# Side-chain replacements in a minibinder against CheW

The surface covered by the binder was a largely hydrophobic patch of strands and adjoining loops on the chemotaxis protein CheW from Lachnospiraceae. All structures and binding effects described here came from computational assessment of modelled interfaces, and none was measured.

Target sequence: MPSENTKTVLCIPGRNRRCAIEFPYIKEICKDMVMSPIPCLPAYFAGVCNYKGTVVPIAYLEEPGLPKEGEEQKNIIVILQYQKYSFGILTDQEPFLTEATPDNQIKGPEKSETGLWMEKEYYMCQDGLYFLLDLEGTVKKMVQK

Starting binder, 63 residues: NEFEALMREEARRNPAVARFLDFLEQFGIDVSDFDADELEQFPGDAFFREVRDAFRRARRAAQ

Each design was made from, and compared with, the best design so far, called the incumbent. Target residues are labelled as such, and all others belong to the binder.

## Helices 2 and 3 over the target strands

Design 1 combined F23Y and F48V. In helix 2, F23 had rested on target L41, V48, V55 and P57, while F48 in helix 3 had met target S36 and V48. The pair was predicted to hurt binding. No reliable pose emerged, but a hydroxyl among nonpolar groups and a shortened side chain were both plausible liabilities.

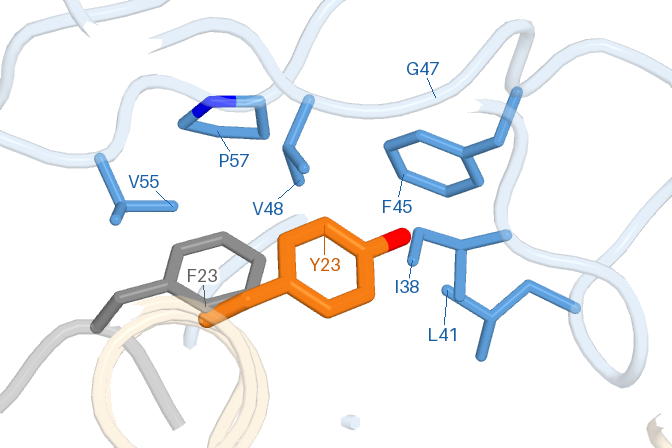
F23Y near target L41, V48, V55 and P57, with the old side chain gray, the new one orange and target residues blue. Here and below, any dashes link polar atoms that lie close in one sampled model; the text counts only contacts that most of the models share.

Design 2 carried F47Q and F48I in helix 3, where the rings had touched target V55 and target S36 and V48, respectively. With these replacements, the modelled complex seemed more loosely bound. Its geometry was uncertain, although removing adjacent rings probably reduced hydrophobic coverage.

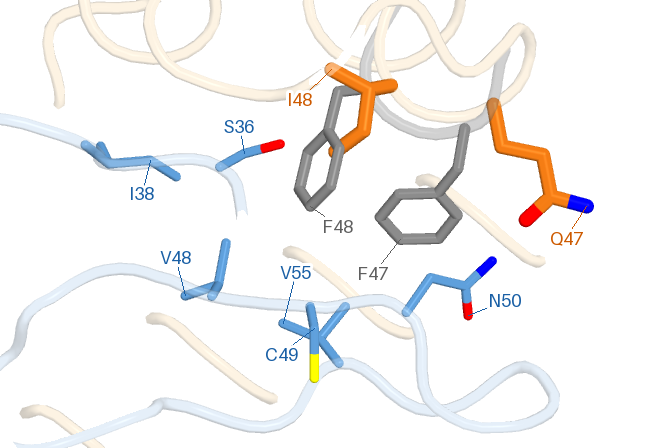
F47Q and F48I, laid onto the earlier design's pose, near target S36, V48 and V55.

Design 3 paired F27L in helix 2 with I29V in the following loop. F27 had contacted target P57, M142 and V143, and I29 had grazed target L41. Grafting both onto the incumbent loosened its predicted grip. Without a dependable pose, contacts could not explain the loss.

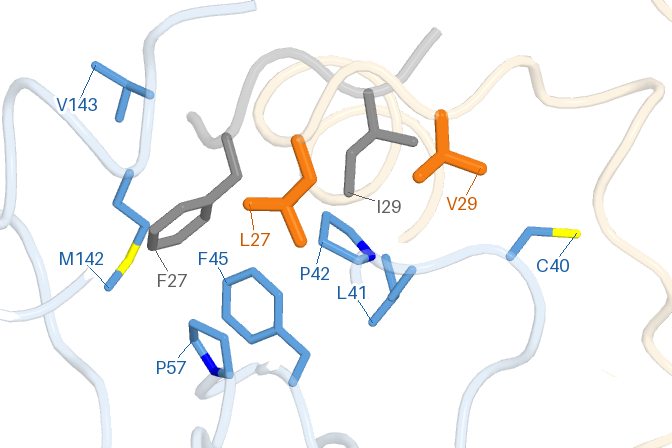
F27L and I29V near target L41, P57, M142 and V143.

Design 4 introduced F23L, at the ring amid target L41, V48, V55 and P57, and F47W, at the ring on target V55. The computed effect on binding was unfavorable. The binder again could not be placed with confidence. Leucine may have underfilled one site, or tryptophan crowded the other.

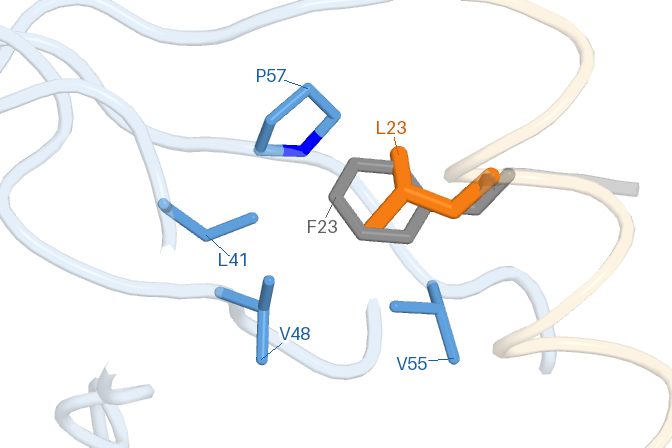
F23L near target L41, V48, V55 and P57.

## Helix 2 and the connecting loop

Design 5 combined F27M with Q41P. F27 had lain against target P57, M142 and V143, whereas Q41 in the loop had no persistent target contact. In the model, the pair appeared to improve binding, and this design became the incumbent. M27 met target F45, and P41 brushed target S36. E40 gained packing and a backbone-to-backbone hydrogen bond with target P37, and F42 reached target V34, although F23 lost target L41. Flexible methionine may have fitted better, or proline may have stiffened the loop in a useful shape.

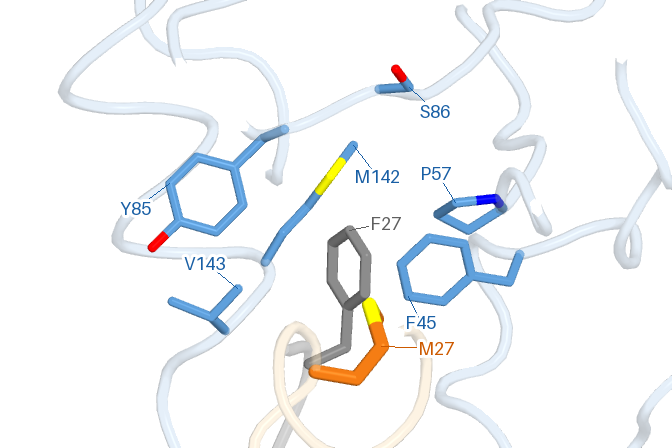
F27M near target F45, P57, M142 and V143.

Design 6 carried Q26N in helix 2 and E38R in the loop, whose original side chains had touched target Y85 and C40, respectively. For this variant, the interface was predicted to bind worse. N26 only skimmed target K84, Y85 and V143, while R38 lay on target P39. F23 gained target I38, but the E40 hydrogen bond disappeared, suggesting that the charge reversal might have disturbed the loop.

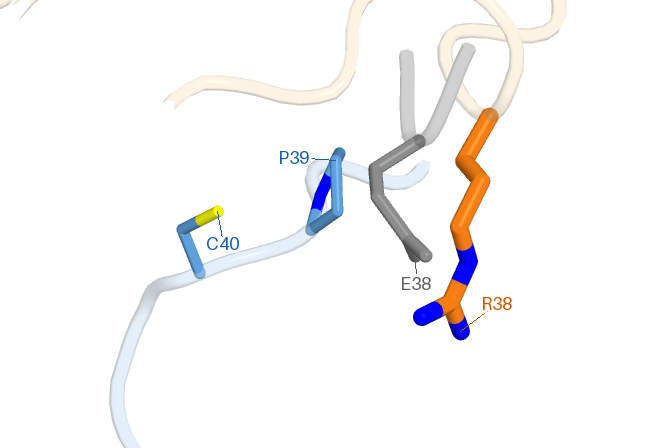
E38R near target P39 and C40.

Design 7 joined F23Y to E38R. In the incumbent, F23 covered target V48, V55 and P57, and E38 touched target C40. These replacements were predicted to hurt binding severely. As with the earlier tyrosine variant, no trustworthy pose was found, consistent with a hydroxyl being poorly accommodated here, although arginine may have contributed.

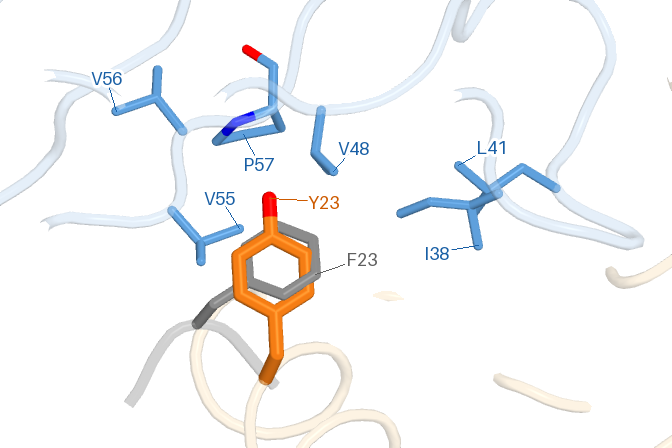
F23Y near target V48, V55 and P57.

Design 8 combined R19A and Q26N in helix 2. R19 had packed against target G53 and hydrogen-bonded to its backbone, and Q26 had rested on target Y85. With both replacements, the modelled complex seemed much more tightly bound, making this the incumbent. A19 only lightly touched target G53 and V55, and N26 kept target Y85. The contacts did not explain the gain, though alanine favors helices and avoids the cost of immobilizing a long charged side chain. Q26N had now appeared in both a loss and a gain, leaving its own effect unresolved.

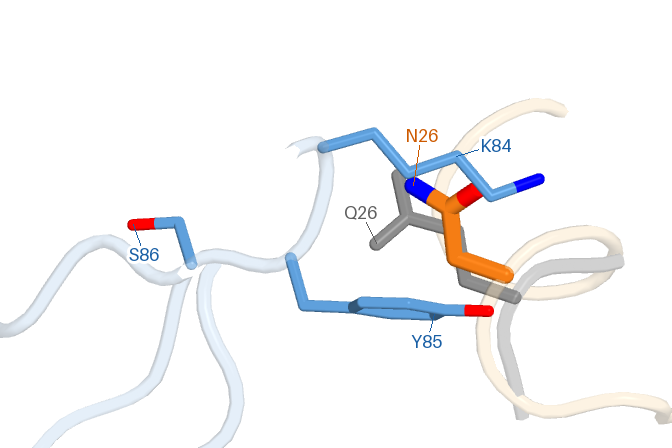
Q26N near target K84 and Y85.

## The binder loop along the target loop

Design 9 introduced L39F and F42A. L39 had made only glancing contact with target S36, P37 and V48, while F42 had lain on target V34. Grafting the pair onto the incumbent improved its predicted grip, and both were carried forward. F39 spread over target P37, I38 and P39, and the A42 backbone hydrogen-bonded to target S36. F23 gained target I38, and F34 and E38 gained target P39. E38 left target C40, and E40 lost its hold on target P37. Moving the aromatic bulk probably suited this stretch, since prolines pack well against flat rings.

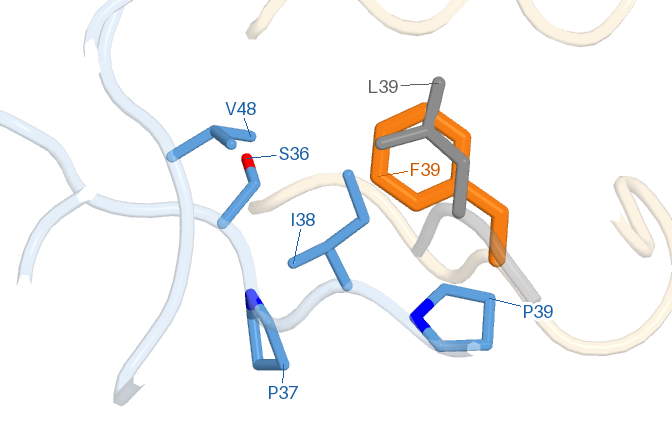
L39F near target P37, I38 and P39.

Design 10 applied F39L and A42M, altering the ring on target P37, I38 and P39 and the residue bonded to target S36. The computed effect on binding was unfavorable. L39 merely grazed target P37 and V48, and F34 and E38 lost target P39. M42 kept the backbone bond and reached target V34, and E40 regained its bond to target P37. These contacts apparently could not make up for the missing ring.

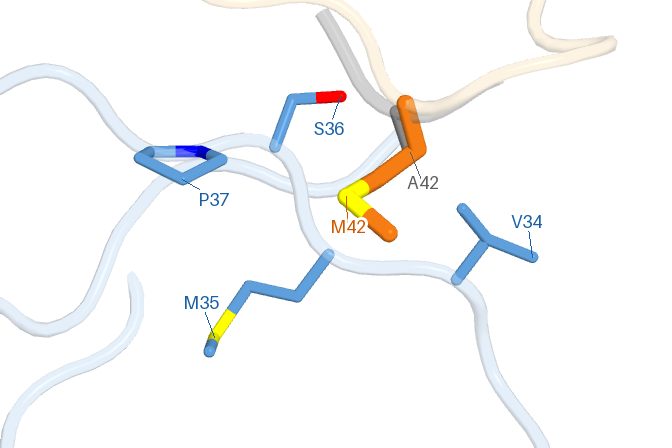
A42M near target V34 and S36.

## Helix 3 and neighboring aromatic positions

Design 11 paired F20V in helix 2 with F47S. F20 had covered target I38 and V55, and F47 had covered target N50 and V55. In the model, the pair appeared to impair binding greatly. V20 retained only a trace of contact with target V55, and S47 with target N50. F23 shifted from target I38 to L41, and F39 lost target P37. Despite new loop contacts, the smaller side chains probably left too much hydrophobic surface uncovered.

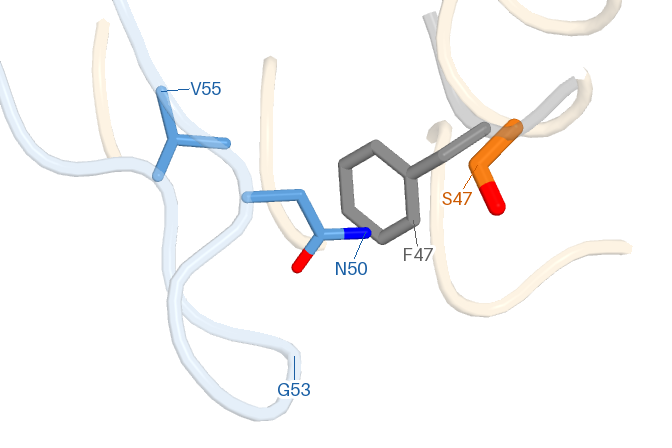
F47S near target N50 and V55.

Design 12 carried F39Y, at the ring over target P37, I38 and P39, and F47I, at the ring over target N50 and V55. For this variant, the interface was predicted to bind far worse. Y39 lost target P37, while I47 left target V55 and scarcely reached target N50, even as D45 gained a hydrogen bond to target S36. Branched isoleucine probably lacked the ring's reach, though the tyrosine hydroxyl may also have mattered.

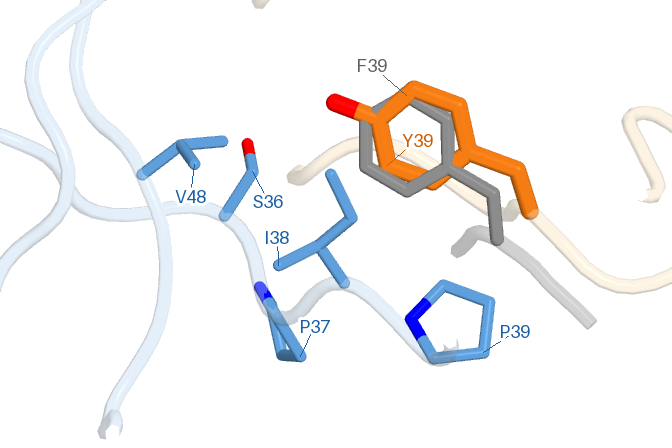
F39Y near target P37, I38 and P39.

Design 13 combined E38F and F48V. E38 had touched target P39, and F48 had by now spanned target V48, C49, N50 and V55. The replacements were predicted to hurt binding substantially. F38 simply kept target P39, whereas the new valine met only target S36. D45 gained target V34 and S36, but the lost strand coverage likely outweighed this.

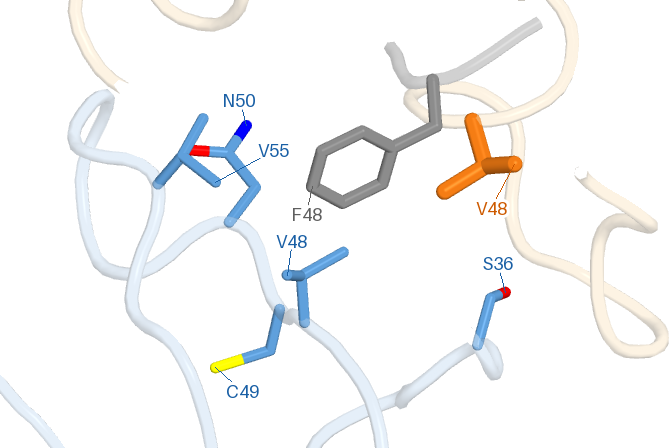
F48V near target S36, V48, C49, N50 and V55.

## Position 23 and the surrounding rings

Design 14 introduced F23L and F39M. F23 had bridged target I38, V48, V55 and P57, and F39 had covered target P37, I38 and P39. With these replacements, the modelled complex seemed much more loosely bound. L23 retained only target V55 and P57, M39 retained only target I38, and F34 lost target P39. Hydrophobicity without a ring's breadth was apparently insufficient.

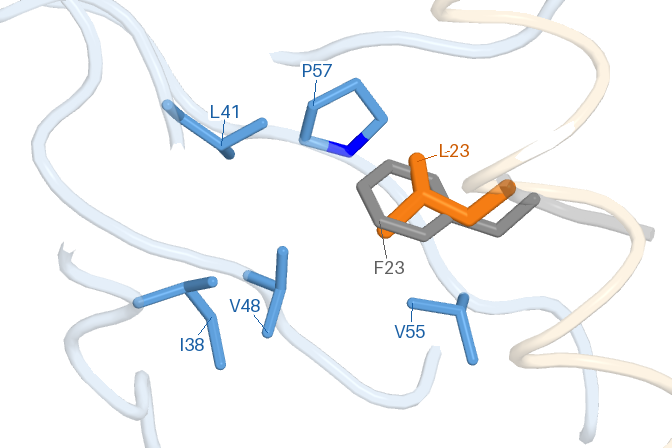
F23L near target I38, V48, V55 and P57.

Design 15 paired F23L, at the same bridging position, with F34V in the loop, where F34 had lain across target I38, P39 and C40. Grafting them onto the incumbent sharply loosened its predicted grip. L23 again held only target V55 and P57, V34 kept only target C40, and F39 lost target P37. Both replacements withdrew from target I38, probably breaking up the packing around it.

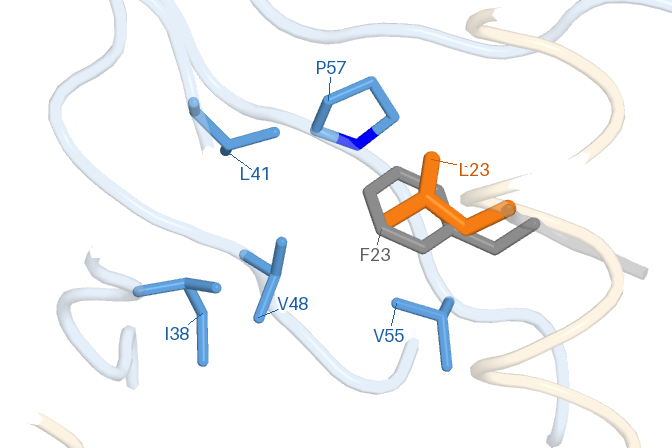
F23L near target I38, L41, V48, V55 and P57.

Design 16 combined F23A and F48I, replacing rings that had shared target V48 and V55. The computed effect on binding was strongly unfavorable. A23 touched only target V55, and I48 just brushed target S36, V48 and V55. M27 gained target P57, but F34, E38 and F39 all lost contacts, suggesting that weaker packing on the strands also unseated the loop.

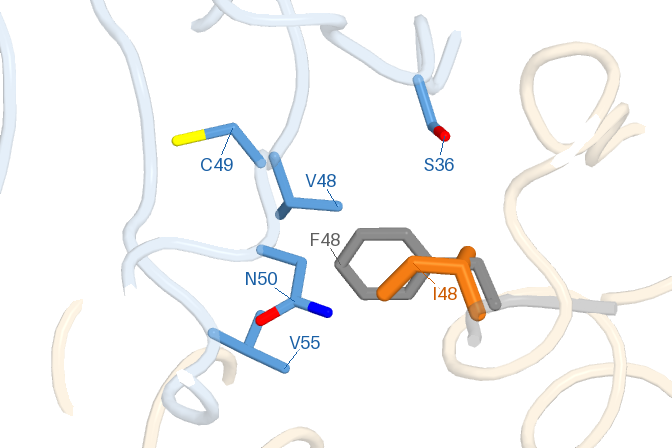
F48I near target S36, V48, C49, N50 and V55.

## What the target surface favored

Design 9 was the best overall, with a confidently modelled interface and far better predicted binding than the starting binder. It carried R19A, Q26N, F27M, L39F, Q41P and F42A.

Final sequence: NEFEALMREEARRNPAVAAFLDFLENMGIDVSDFDADEFEPAPGDAFFREVRDAFRRARRAAQ

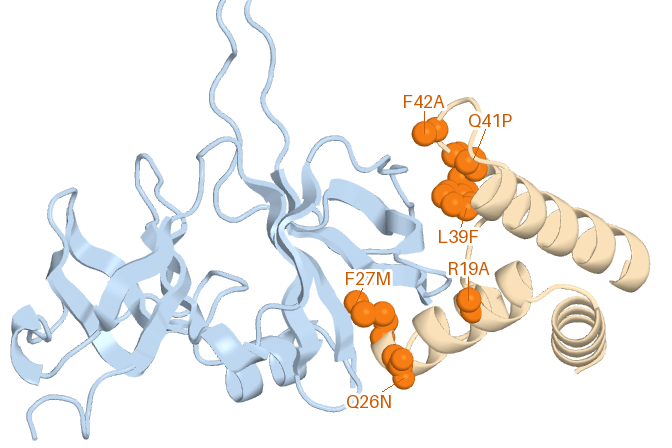
The final complex, with the target pale blue, the binder pale orange and side chains that differ from the start as orange spheres.

Because replacements came in pairs, preferences at single positions remained inferences. The predictions favored phenylalanine at binder positions 20, 23, 47 and 48, together covering target I38, V48, C49, N50, V55 and P57, and at 34 and 39, along target P37 to C40. Around these rings, they favored methionine at 27 against target F45 and M142, alanine at 19, proline at 41, and alanine at 42 with its backbone bonded to target S36. N26 on target Y85, I29 on target L41 and E38 on target P39 completed the interface.

The predictions argued against smaller or branched side chains at the ring positions, tyrosine at 23 or 39, tryptophan or polar residues at 47, and arginine at 38. Added hydrogen bonds did not rescue designs that had given up aromatic packing.